# Mutating a nanobody against a bacterial lipoprotein carrier

The target was the bacterial outer-membrane lipoprotein carrier protein.

Target sequence: MKKITIFITAILFTLSAASTHGQQGKSLDEIIEMIQAKYRSVTDFYARFNQEASIKALNQVQKSEGEFWFKKPGKLRWSYHKPQKQEYVSNGYTFWFYNPQEKQVIEYPISELINPGNPTTTSSLPELLGNINTLFRPAFSDIKDSSNYVIDLIPIEETDQYNKLTIVVDKKSLMLKSLYLYDSFGNATKVILRDIKINKGIPDSVFKLDIPEGTELIKAPSLTEGH

Starting nanobody, numbered sequentially along its chain: QVQLQESGGGLVQAGGSLRLSCAASGNLRLLISMGWYRQAPGKEREFVAGIAVDGGTNYADSVKGRFTISRDNAKNTVYLQMNSLKPEDTAVYYCAVKKILMSPPPPVVEYWGQGTQVTVSS

All structures and binding effects here are a prediction model's plausible estimates, and none was measured.

## 1. L101D

Leu101, in the nanobody's CDR3 loop, rested against target Gln161. With aspartate there, predicted affinity was higher, and this candidate became the working design. Asp101 kept the contact despite lying near the like-charged target Asp160. Binder Met102 gained backbone hydrogen bonds to target Thr122 and Ser123, which may have outweighed those lost at binder Gln1.

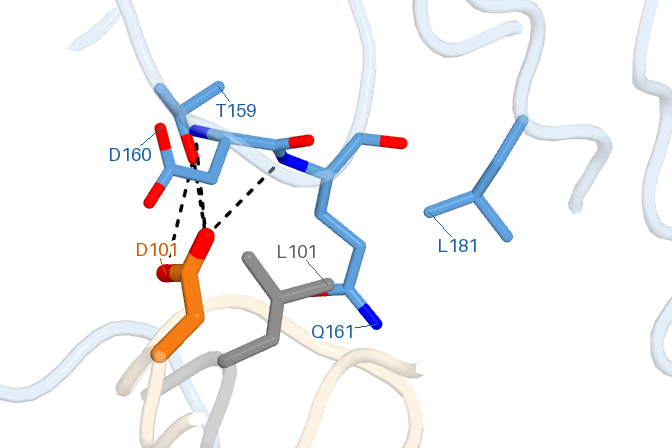
L101D beside target Asp160 and Gln161, with the old side chain gray, the new one orange and target residues blue. These views use one predicted model apiece and draw its polar contacts as dashes; the text follows the consensus of the predictions, so the two can differ.

## 2. L30K

In CDR1, Leu30 touched target Leu113. Lysine left predicted affinity about the same and was not kept. It preserved that contact and hydrogen-bonded to the Leu113 backbone, perhaps just repaying the cost of drawing a charge away from water.

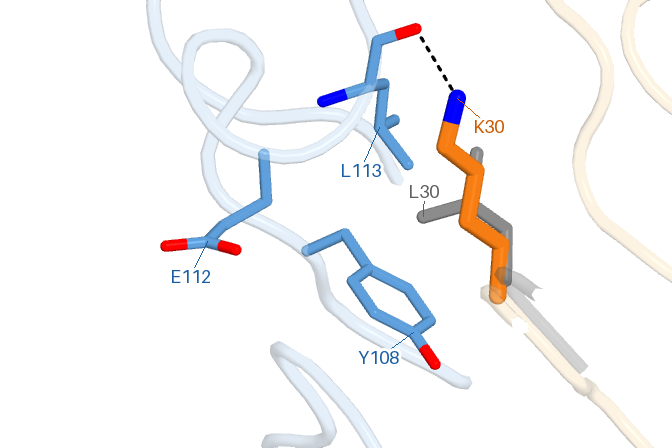
L30K near target Tyr108, Glu112 and Leu113.

## 3. P105N

Pro105 of CDR3 lay against target Trp78. Asparagine was strongly disfavored by the calculation. The nanobody could not be placed reliably, but a polar amide plausibly suited this aromatic neighbor poorly.

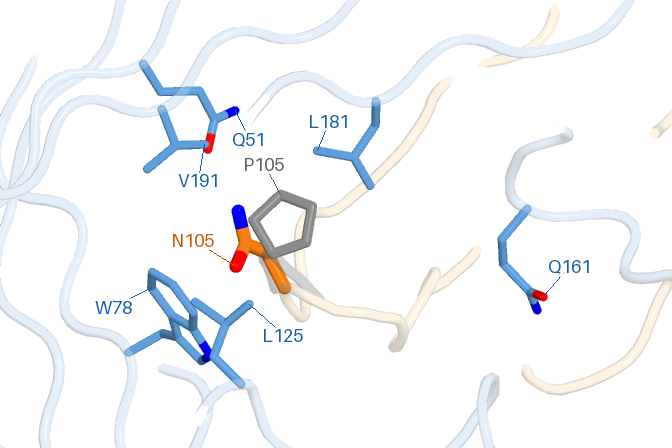
P105N among target Trp78, Leu125 and Val191.

## 4. P105S

Serine was next to replace the proline facing target Trp78. This candidate was a far poorer predicted binder, again with an uncertain binding mode. Since polar residues of different sizes both failed, lost nonpolar contact seemed a likelier cause than crowding.

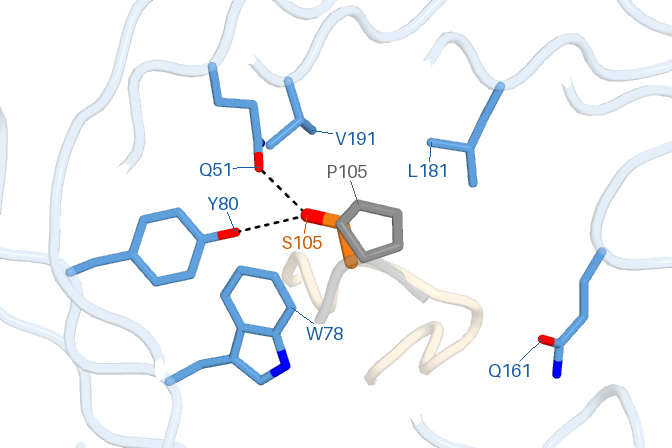
P105S with target Trp78, Tyr80 and Val191.

## 5. R29N

Arg29 in CDR1 only grazed target Glu112. Predicted affinity was lower with asparagine, which made no lasting contact, and binder Met102 lost its hydrogen bonds to target Thr122. Arginine may have supplied an electrostatic attraction that needed little direct contact.

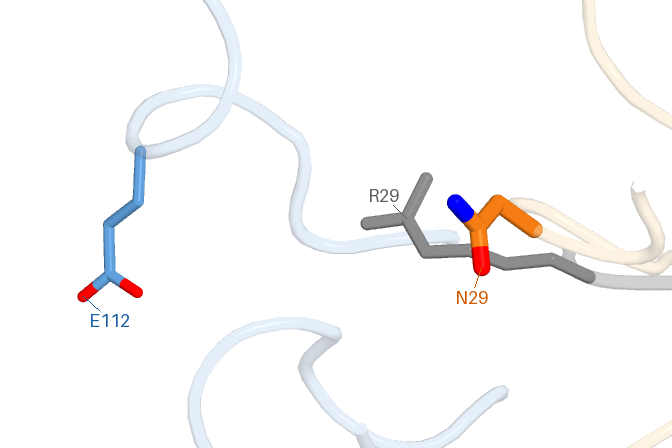
R29N beside target Glu112.

## 6. L30H+D54N

Binder Leu30 touched target Leu113, while Asp54 in CDR2 sat against target Ile218, near the like-charged Glu216. The pair was computed to be favorable and joined the working design. His30 contacted target Tyr108 as well as Leu113. Asn54 kept its Ile218 contact and, along with binder Val53, reached target Leu223. Added packing and relief of charge repulsion were both plausible causes, but this candidate alone could not separate the mutations.

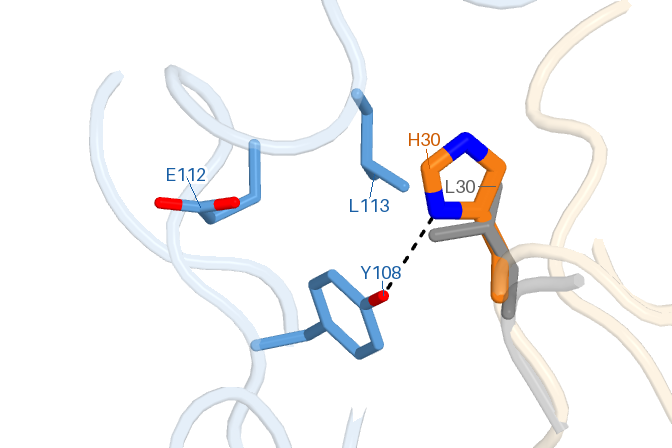
L30H with target Tyr108, Glu112 and Leu113.

## 7. I100G

Ile100 in CDR3 nestled among target Phe95, Tyr108 and Leu113. Predicted affinity was far lower with glycine, and no dependable complex emerged. Removing the side chain probably left this hydrophobic patch uncovered and loosened the loop.

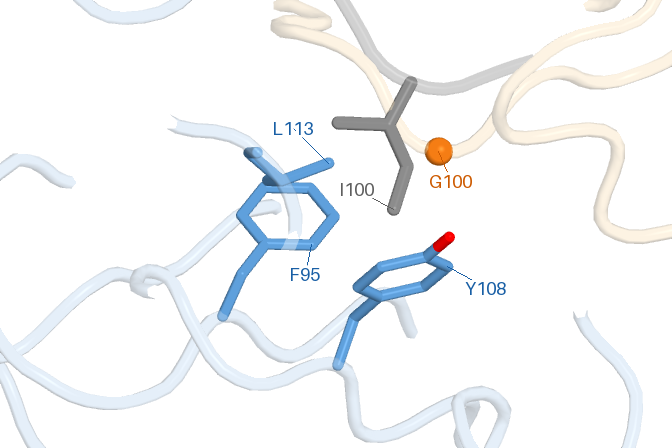
I100G overlaid on the earlier pose, with target Phe95, Tyr108 and Leu113.

## 8. I100W

The same isoleucine, facing target Phe95, Tyr108 and Leu113, became tryptophan. The calculation disfavored it. Trp100 kept those partners and added target Phe97, but binder Ile32 lost its own Phe97 contact, and CDR2 contacts rearranged. The bulky ring seemed to make room at its neighbors' expense.

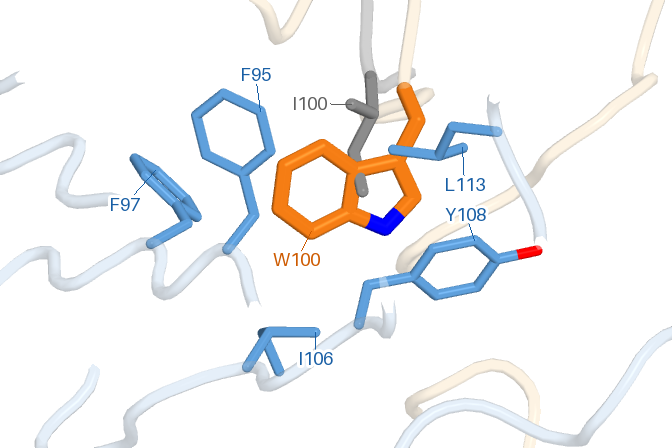
I100W among target Phe95, Phe97, Tyr108 and Leu113.

## 9. D101N

In the working design, Asp101 touched target Gln161 and hydrogen-bonded to the backbone of target Asp160. Its neutral counterpart, asparagine, gave a poorer predicted binder. The Gln161 contact survived, but the hydrogen bond disappeared, as did some packing by binder His30, Val53 and Pro106. A carboxylate is a strong hydrogen-bond acceptor, which may explain why it beat both leucine and asparagine despite the nearby negative charge.

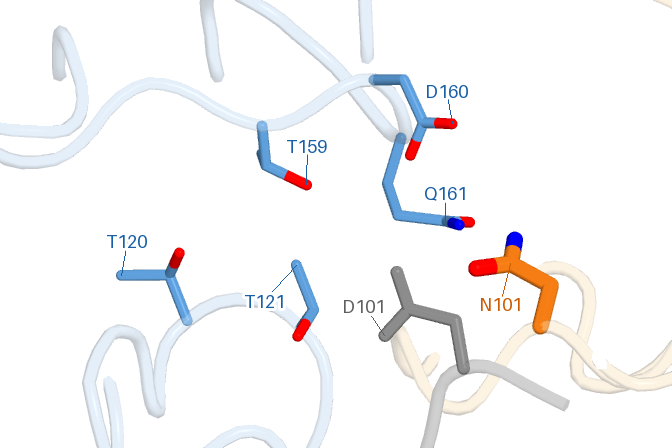
D101N near target Thr159, Asp160 and Gln161.

## 10. V53N+I100E

Val53 in CDR2 contacted target Ala220 and Leu223, and binder Ile100 covered target Phe95, Tyr108 and Leu113. Together, the mutations were computed to be highly unfavorable, leaving no trustworthy pose. Both put polar groups against largely nonpolar surfaces, so either or both could have been responsible.

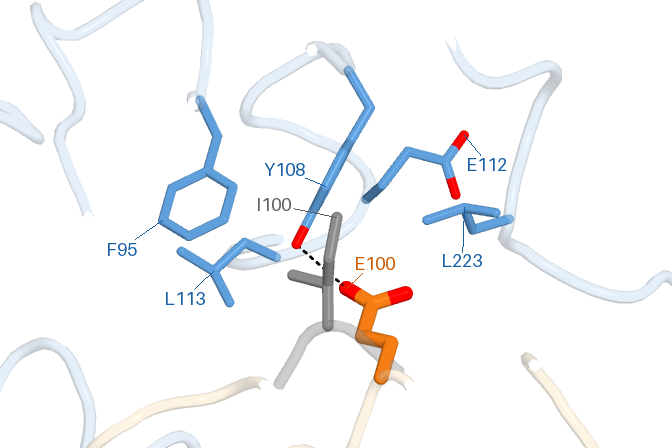
I100E with target Phe95, Tyr108, Glu112 and Leu113.

## 11. S33V+G56L

Ser33 in CDR1 brushed target Glu102, while Gly56 in CDR2 had no consistent partner. Predicted affinity was lower for the double mutant. Val33 stayed marginal, and Leu56 reached target Glu216 and Ile218. These contacts did not explain the decline or assign it to either mutation.

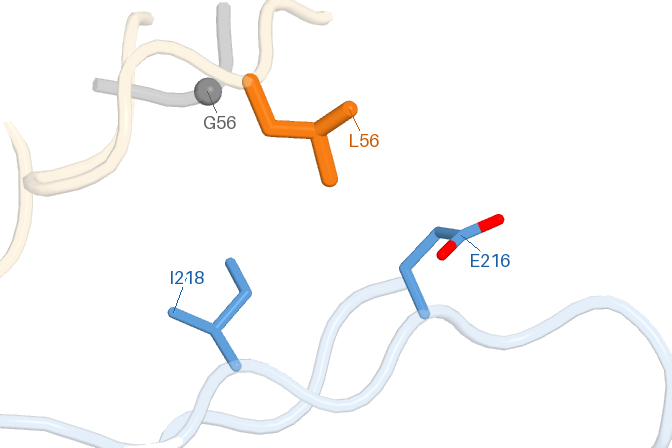
G56L beside target Glu216 and Ile218.

## 12. P105L

Binder Pro105, still against target Trp78, was changed to leucine. The calculation was essentially indifferent, so proline stayed. Leu105 met target Leu181, Thr189 and Val191, while some packing elsewhere was lost. Set beside asparagine and serine, this suggested that the position needed hydrophobic character more than the proline ring itself.

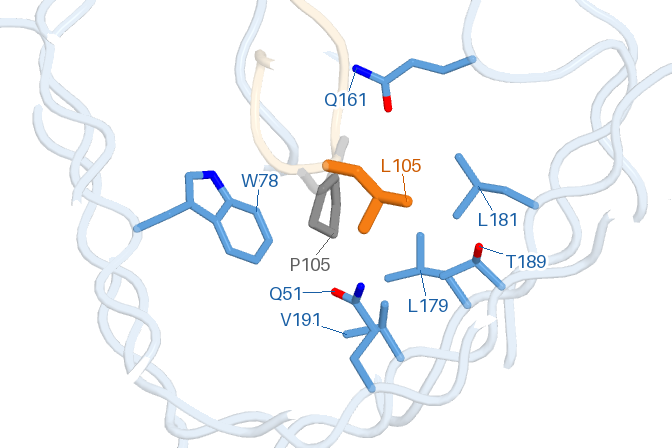
P105L among target Trp78, Leu181, Thr189 and Val191.

## 13. H30L

Binder His30, which touched target Tyr108 and Leu113, was returned to leucine with Asn54 retained. The reversal was computed to be unfavorable, showing that histidine contributed in its own right. Leucine touched the same residues, so the contacts left the preference unexplained, though a flat, polar ring may have fitted better.

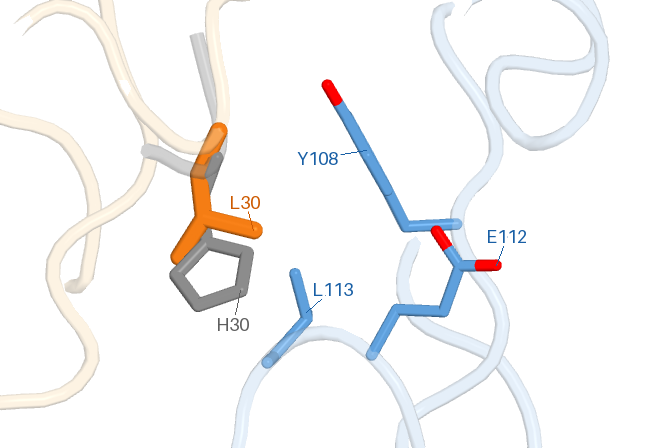
H30L near target Tyr108, Glu112 and Leu113.

## 14. I32W

Ile32 in CDR1 leaned on target Phe97 and Ile106. Tryptophan made a much poorer predicted binder, whose position on the target was unresolved. The indole was probably too large for the space.

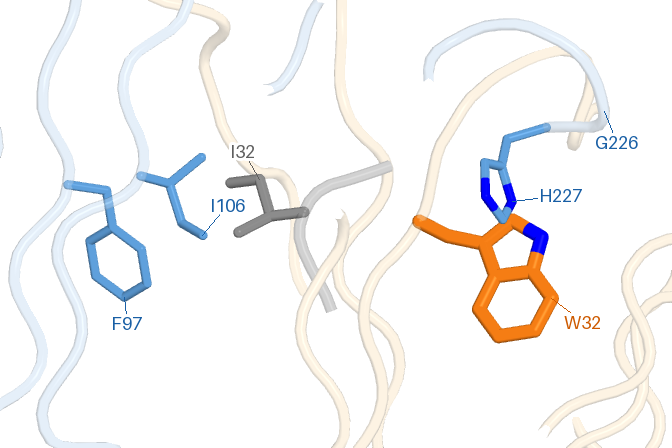
I32W overlaid on the earlier pose, with target Phe97 and Ile106.

## 15. P107R

Pro107 in CDR3 contacted target Trp78, Tyr88 and Phe95. Arginine was strongly favored by the calculation and entered the working design. It only skimmed target Tyr80, Tyr88 and Thr189, but the nanobody's pose shifted.

Binder Arg29 now hydrogen-bonded to the backbone of target Ser111 and touched Leu223. Binder His30 exchanged target Leu113 for Phe95, while binder Val53 and Tyr94 lost their contacts with target Leu223 and Leu58, respectively. The gain likely came from this reseating more than from the new arginine's own contacts.

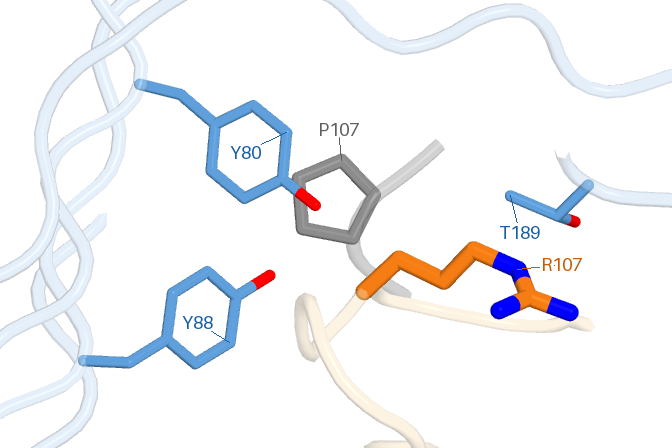
P107R, with the old binder overlaid on the new pose, near target Tyr80, Tyr88 and Thr189.

## What the predictions favor

The best design carried L30H+D54N+L101D+P107R. Its predicted affinity was far higher than the starting nanobody's, and its interface was modelled with confidence.

Final sequence: QVQLQESGGGLVQAGGSLRLSCAASGNLRHLISMGWYRQAPGKEREFVAGIAVNGGTNYADSVKGRFTISRDNAKNTVYLQMNSLKPEDTAVYYCAVKKIDMSPPPRVVEYWGQGTQVTVSS

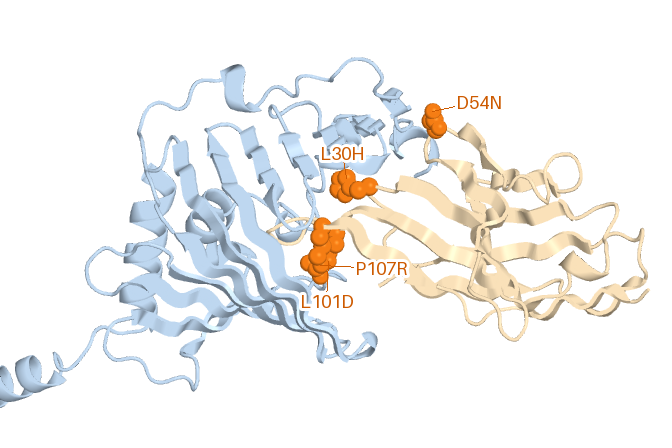
The final complex, with the target pale blue, the nanobody pale orange and the mutated side chains as orange spheres.

The predictions favored nonpolar side chains of moderate size against the target's aromatic surface. Binder Ile100 ended up against target Tyr88, Phe95, Phe97 and Tyr108, and binder Ile32 against Phe97 and Ile106. The nanobody's prolines at 104 to 106 gathered around target Trp78, with leucine tolerated at 105 before the pose shifted.

Around this core, the calculation preferred binder residues able to hydrogen-bond to the target's backbone. Arg29 and His30 ultimately did so around target Ser111 and Glu112. Aspartate was preferred at binder position 101, although its contacts did not persist in the final pose. Arginine at 107 was strongly favored, apparently for an indirect effect, while Asn54 was never tested alone.

On the nanobody, the predictions argued against small polar residues at 105, glycine at 100, tryptophan at 32 or 100, and asparagine at 29 or 101. They also disfavored the pairs V53N+I100E and S33V+G56L.